# Side-chain swaps in a minibinder against MsrB

Target, bacterial peptide methionine sulfoxide reductase MsrB: MSAAREPAPEELRWKHVVELARSGNELPPRRVEKSDAEWRAQLTDEQYHVTREKGTERAFSSEMCALFTPGRYHCVCCGTPLFDSTSKFDSRTGWPSFTQPLERGIVAYHLDTSYGMQRIEATCNVCDAHLGHVFPDGPPPSGLRFCINAVSLEKAKAAE

Starting minibinder, 63 residues: MEIIALLDKDKDYDGDPIEQYLVKKDGKYYIMISYYDSEKKKYEETLFPFKKLYVNGKEYKGQ

Here is the predicted structure of the unmutated complex.
Amino acid sequence: MSAAREPAPEELRWKHVVELARSGNELPPRRVEKSDAEWRAQLTDEQYHVTREKGTERAFSSEMCALFTPGRYHCVCCGTPLFDSTSKFDSRTGWPSFTQPLERGIVAYHLDTSYGMQRIEATCNVCDAHLGHVFPDGPPPSGLRFCINAVSLEKAKAAE
Amino acid sequence: MEIIALLDKDKDYDGDPIEQYLVKKDGKYYIMISYYDSEKKKYEETLFPFKKLYVNGKEYKGQ
């Protein structure tokens, strides 16, 4: 039977990230939009700087890099679950690193040529928070390294 | 395809080179990322258009 049933989605790979960054991201399942003042009232100065002003935390500045207990990592701004502990790995870079988001469409990708090279910025697709960058230098099977600012995330325990 | 300049050199998770180059292909400039694809077990190249890039004080205009 060769029915036209859609196959199960492939794991996200570099080619998919590149296409999303080049051609446009998927519509998110929801949007959270707030004024700059509303975000400032909700976030610490460092959280605001990183997530709303595209800042970068210092390498090895958070215990989150060494945290591998079960749980989900949520956007610190809007609370959307973005990554799961099962995709977290030790990249030896000083930032928490993941091989996949929880699902397609919750992370958005943007071309970034700052610093004289090509990077791909990762943002929360629900609220536009800057998270970090994604690289094709991660471990198999995805080959991806989502290099994420710990300040942009909040970890929750795994649900029972 | 003509390599114009090395933009960045690093290593991936397994210690294999990952590099970026300014390249010229079919008369147009691109940034190329060269990386090892562990699924395909070979090096792959991804080309990116760009507006403007400075390399050693020289300006290059892309797409």

The site on MsrB includes helix residues W14, V18 and R22, strand residues L111, R119, F135 and R145, and loops around Y115–Q118 and P136–G143. Every structure and binding outcome here is computed, and none is measured. Each design makes swaps in the binder and is compared with the baseline, the best design so far.

## Y13D/F48E

The model says Y13D/F48E greatly weakens the interface, and it cannot place the binder reliably. In the baseline, binder loop residue Y13 lies against target F89, G138 and P139, while strand residue F48 covers target W14, V18, L111, Q118 and I120. Both rings become carboxylates, which probably suit these largely nonpolar surfaces poorly. The starting sequence stays the baseline.

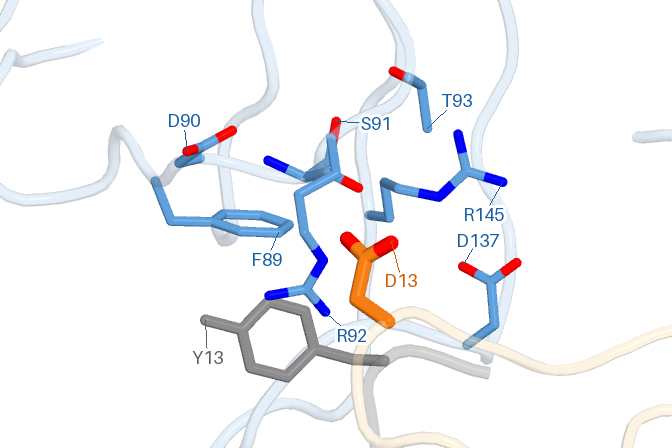
Y13D overlaid on the baseline pose near target F89, D137 and R145, with the old side chain gray, the new one orange and target residues blue. The close-ups each come from a single predicted structure, whose polar contacts are dashed; the text counts only contacts that most of the models share.

## L7H/D12R

Modeling suggests that the binder loses affinity with L7H/D12R. Its loop residue 7 goes from grazing target G116 to hydrogen bonding with that backbone, but R12 gives up the contact D12 had with target D137 and only brushes M117. The pose shifts, and binder Y13 loses target F89 and a backbone hydrogen bond to D137. These losses seem to outweigh the new bond, and neither swap is kept.

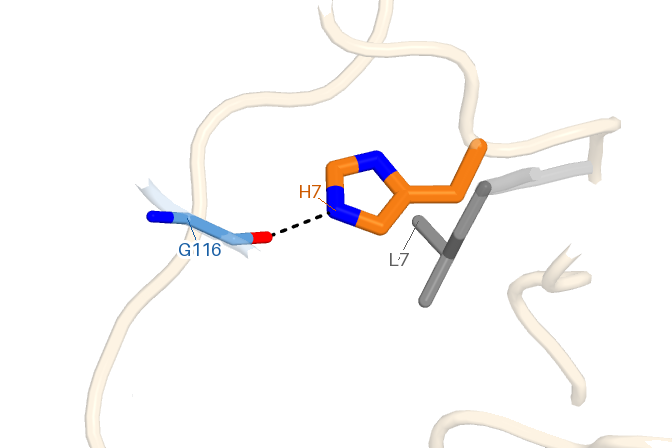
L7H beside target G116.

## K9P/E39D

Checked in silico, K9P/E39D looks like an upgrade. Binder loop residue K9 has no stable partner, whereas P9 rests on target M117 and may stiffen the loop. D39, though shorter than E39, keeps the salt bridge to target R13.

The pose shifts, bringing binder D16, I18 and S38 against target T93, F135 and P141, respectively. Binder D8 leaves target M117, while binder D12 and Y13 move from target D137 and F89 toward Y115. Neither swap can take sole credit, and the pair becomes the baseline.

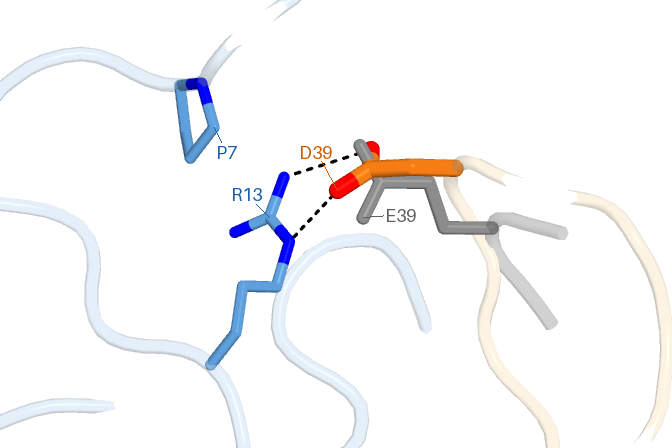
E39D with target P7 and R13.

## D16E/P17M

The model says D16E/P17M severely weakens the interface, leaving no dependable pose. In the baseline's loop, D16 touches target T93 and P17 skims target M117. Glutamate keeps the charge but pushes it farther out, and methionine removes proline's backbone restraint. Either could unsettle the loop, and both are dropped.

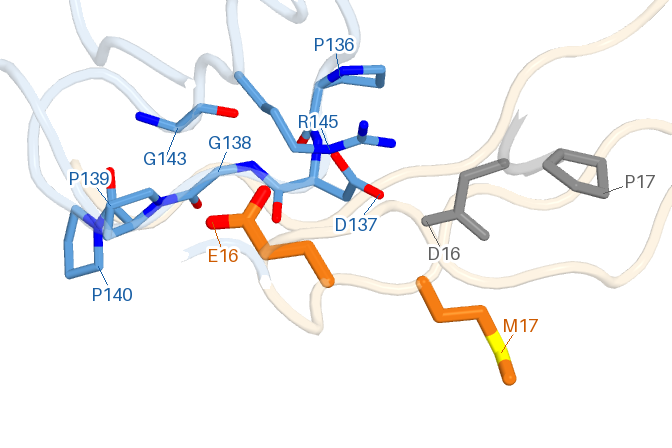
D16E/P17M overlaid on the baseline pose near target P136–P140 and R145.

## D12Y/Y13W

Modeling suggests that D12Y/Y13W costs the binder affinity. Y12 lies against target Y115, as D12 does. W13 keeps target M117 and R119 but trades Y115 for F135. Elsewhere, binder D14 gains a salt bridge to target R119, the binder's D16 backbone bonds to target R145, and binder L53 meets target G116. The contacts do not explain the decline, and the baseline stands.

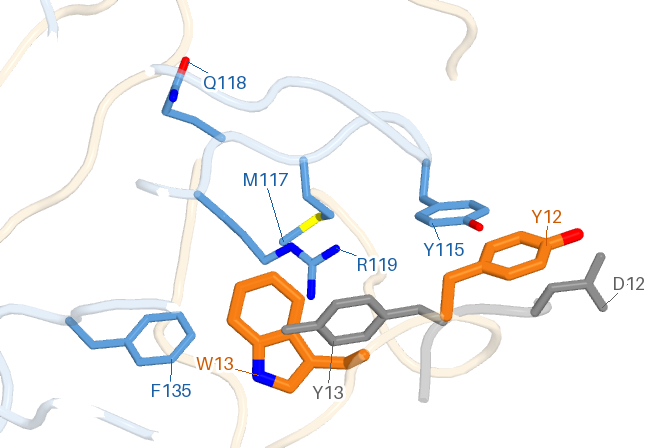
D12Y/Y13W among target Y115, M117, R119 and F135.

## T46I/F48Q

In silico, T46I/F48Q looks like a major downgrade, with no reliable placement. Both positions share a binder strand. T46 hydrogen bonds to target W14 and touches V18, and isoleucine lacks the hydroxyl for that bond. Glutamine puts a polar amide where F48 covers target V18, L111 and Q118. Either loss could matter, so the baseline is unchanged.

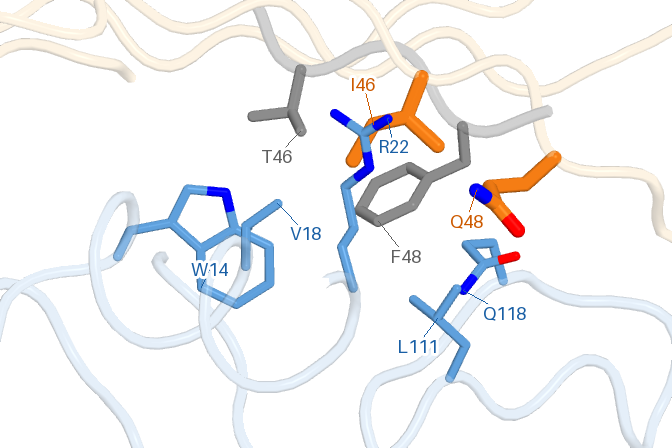
T46I/F48Q with target W14, V18, R22, L111 and Q118.

## Y13Q/Y35W

The model says Y13Q/Y35W weakens the interface sharply and yields no trustworthy pose. Binder Y13 spreads across target Y115, M117 and R119, a surface glutamine would probably cover less well. Binder strand residue Y35 sits against target W14 and P136, where tryptophan may be too bulky. Both tyrosines stay.

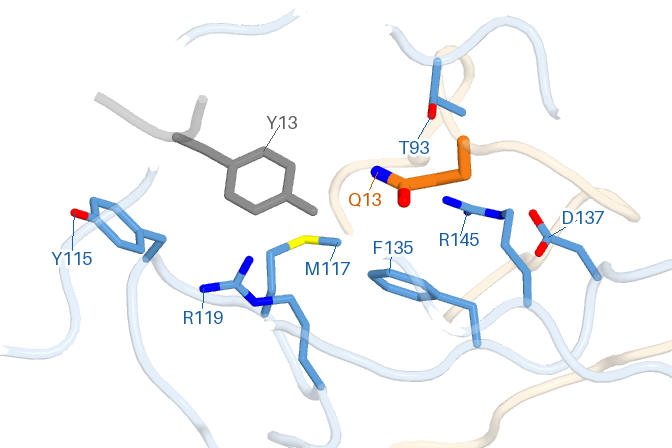
Y13Q overlaid on the baseline pose near target Y115, M117, R119 and F135.

## D8N/F48Y

Modeling suggests a large loss of affinity with D8N/F48Y, and the binder's position becomes uncertain. Its loop residue D8 only grazes target G116, so removing that charge sacrifices little direct contact. Y48 adds a hydroxyl to the ring facing target V18 and L111, where it may find no hydrogen-bond partner. That is the likelier cause, though unproven, and the pair is discarded.

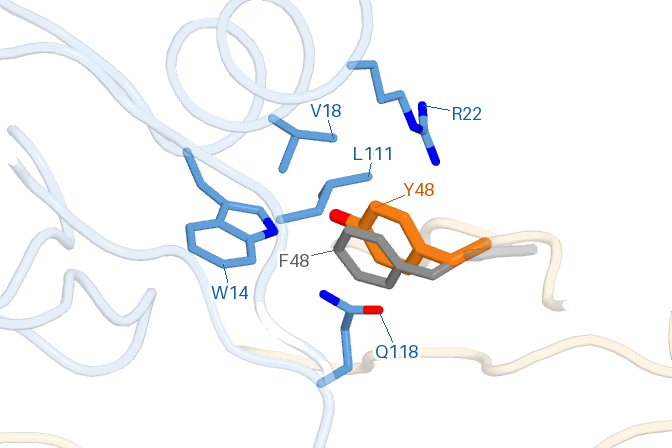
F48Y overlaid on the baseline pose near target V18, L111 and Q118.

## D10N/F48M

Checked in silico, D10N/F48M looks like a steep downgrade. The binder takes a different pose. Its loop residue D10 lies against target Y115 and shares a backbone-to-backbone hydrogen bond with it, whereas N10 merely brushes target P136. M48 still reaches target V18 and L111, but exchanges Q118 for A21 and R22. A flexible chain may fix the binder's orientation less well than a flat ring. Neither swap carries forward.

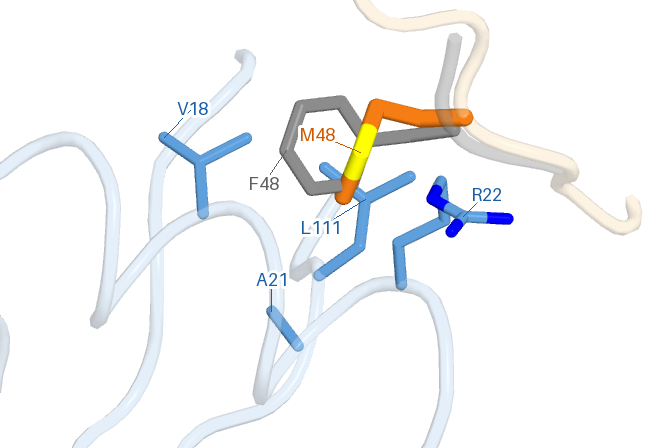
F48M near target V18, A21, R22 and L111, with the old binder overlaid on the new pose.

## Y35G/S38K

The model says Y35G/S38K badly weakens the interface, and no convincing pose emerges. Glycine removes the binder ring that meets target W14 and P136, and may loosen its strand. Lysine puts a long, charged chain in the binder loop where the small S38 touches target P141. The two effects cannot be separated, and the baseline holds.

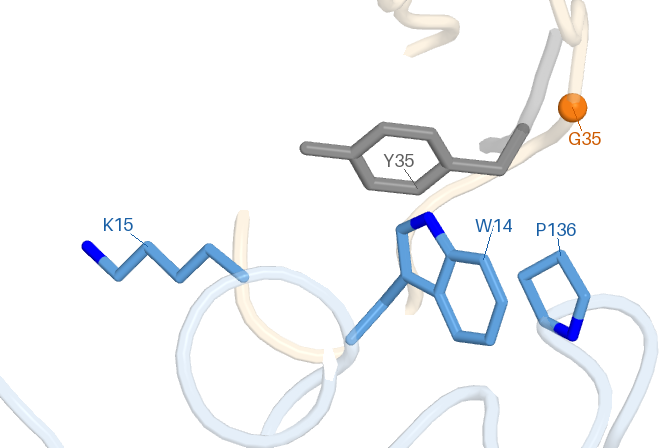
Y35G overlaid on the baseline pose near target W14, K15 and P136.

## D10Y/F48W

Modeling suggests that the binder loses much of its affinity with D10Y/F48W, and the pose is unresolved. Tyrosine adds bulk where binder D10 hugs target Y115. W48 remains aromatic but may not fit the space F48 occupies against target V18, L111 and Q118. The larger side chains are set aside.

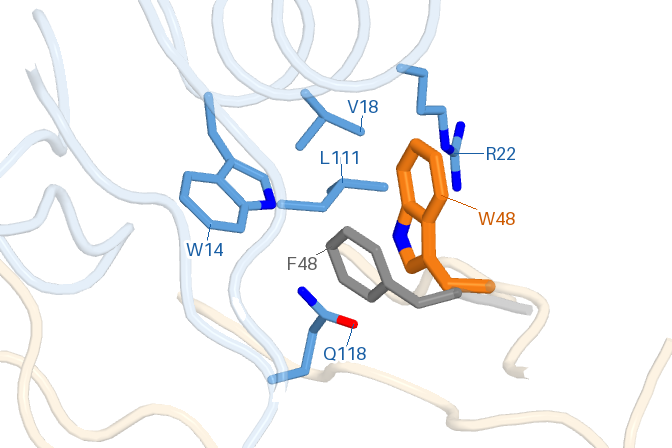
F48W overlaid on the baseline pose near target W14, V18, L111 and Q118.

## D10E/F48L

Computationally, D10E/F48L looks like a large downgrade, without a dependable pose. Both swaps are conservative: E10 keeps the binder's charge beside target Y115, and L48 stays hydrophobic opposite target V18 and L111. Length or shape therefore seems to matter at one or both positions. D10 and F48 remain.

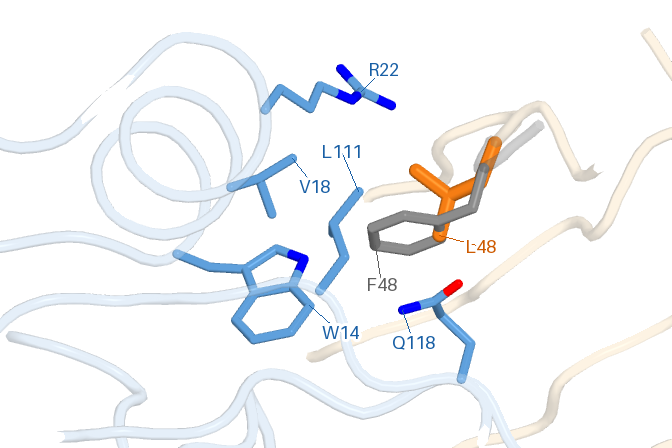
F48L overlaid on the baseline pose near target V18, R22, L111 and Q118.

## D12N/Y35K

The model says D12N/Y35K weakens the interface greatly, again leaving the binder without a reliable position. N12 is close in size to the D12 that touches target Y115. K35 is the bigger change, replacing a ring with a flexible cation against target W14 and P136. Together with the tryptophan and glycine designs, this hints that tyrosine's shape suits the spot. The baseline is retained.

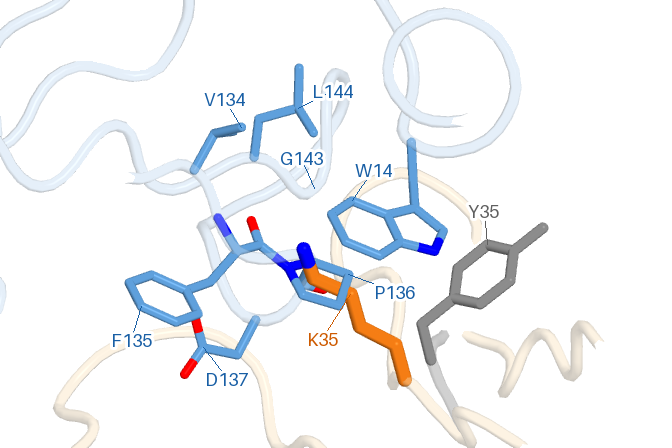
Y35K overlaid on the baseline pose near target W14, F135 and P136.

## S34T/S38T

Modeling suggests that the binder gains affinity with S34T/S38T. Its strand position 34 has no lasting target contact before or after, although threonine generally suits strands. Where S38 simply touches target P141, T38 rests on P140 and hydrogen bonds to the P141 backbone. Its methyl and hydroxyl plausibly match this loop's proline rings and free carbonyls. Binder D14 also gains a hydrogen bond to target T56 and a salt bridge to R119. Both swaps enter the baseline.

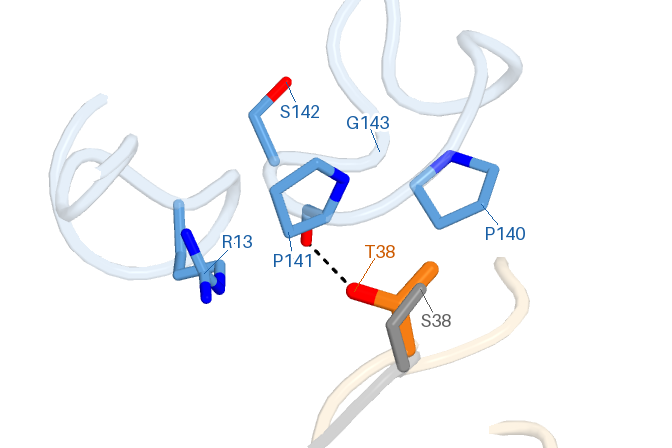
S38T beside target R13 and P140–G143.

## L7M/P17W

Checked in silico, L7M/P17W looks like an upgrade. Binder M7, like L7, only grazes target G116 and M117. W17 packs against M117, which P17 only skims, and aromatic rings pair well with methionine's sulfur.

Nearby, binder Y13 and the D16 backbone gain hydrogen bonds to target R119, and D16 meets target W95. Binder D14 loses target T56 and R119. The contacts point to W17 as the main contributor, though it is not tested alone. Proline is evidently dispensable here, which casts more suspicion on D16E in the D16E/P17M design. This pair becomes the baseline.

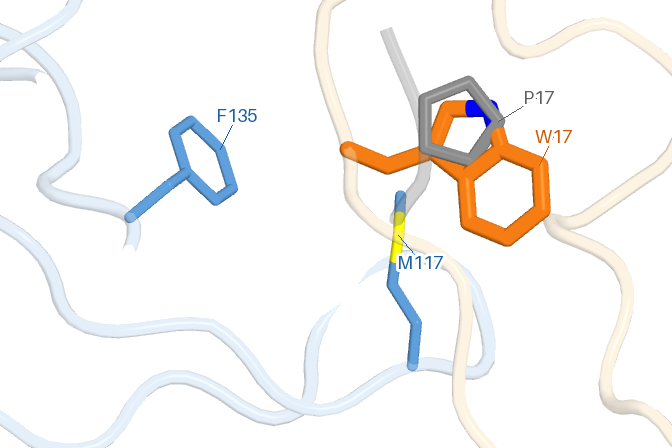
P17W with target M117 and F135.

## T38D/F48M

The model says T38D/F48M strongly weakens the interface, with no credible pose. Aspartate lacks both the methyl and the hydroxyl that binder T38 offers target P140 and P141, and it normally cannot donate a hydrogen bond to a carbonyl. M48 again removes the ring from target V18, L111 and Q118. Both swaps are dropped.

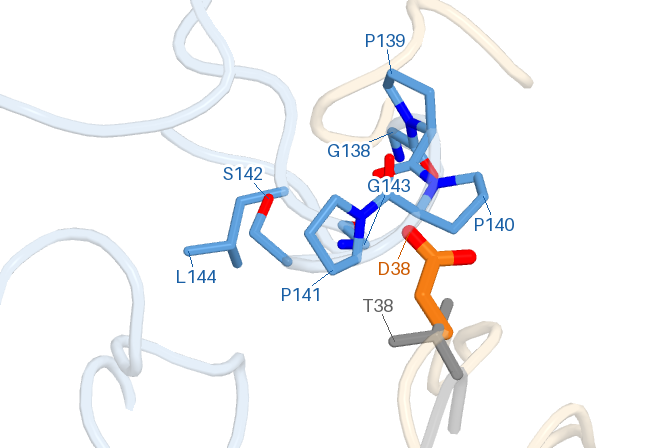
T38D overlaid on the baseline pose near target P139–S142.

## What this site wants from a binder

The best design carries L7M/K9P/P17W/S34T/S38T/E39D. Its predicted binding is far better than the starting design's, and its interface is modeled with confidence.

Final sequence: MEIIALMDPDKDYDGDWIEQYLVKKDGKYYIMITYYDTDKKKYEETLFPFKKLYVNGKEYKGQ

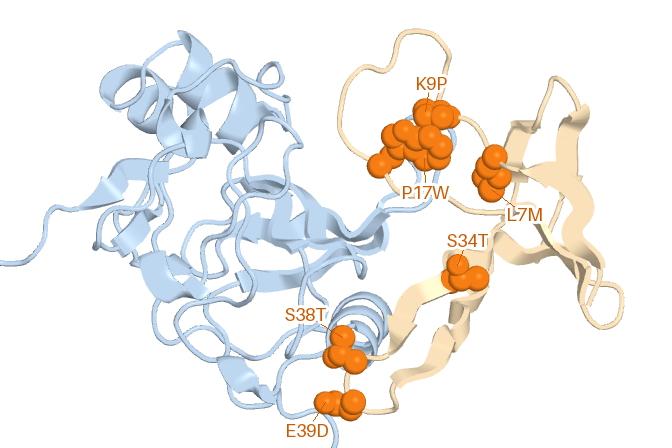
The final complex, with the target pale blue, the binder pale orange and side chains that differ from the start as orange spheres.

The predictions favor phenylalanine at binder position 48, against target V18, L111 and Q118, and tyrosine at 35, against target W14 and P136. Every design that replaces either fares far worse, though always with a second swap present. Beside F48, binder T46 hydrogen bonds to target W14, and the binder's L47 backbone bonds to target R22.

Around target Y115–R119, the models favor a binder loop that combines packing with hydrogen bonds. Binder P9, Y13 and W17 surround target M117, while binder D10 and Q20 bond to the backbones of target Y115 and Q118. Binder D16 forms a salt bridge with target R145, and binder I18 covers target F135–D137. In another binder loop, the preferred residues are threonine at 38, for target P140 and P141, and an acid at 39, for target R13.

The predictions argue against resizing the rings at binder 13, 35 and 48, putting charge at those positions or at 38, and lengthening D10 or D16. They favor filling out loose contacts while leaving the established aromatic packing in place.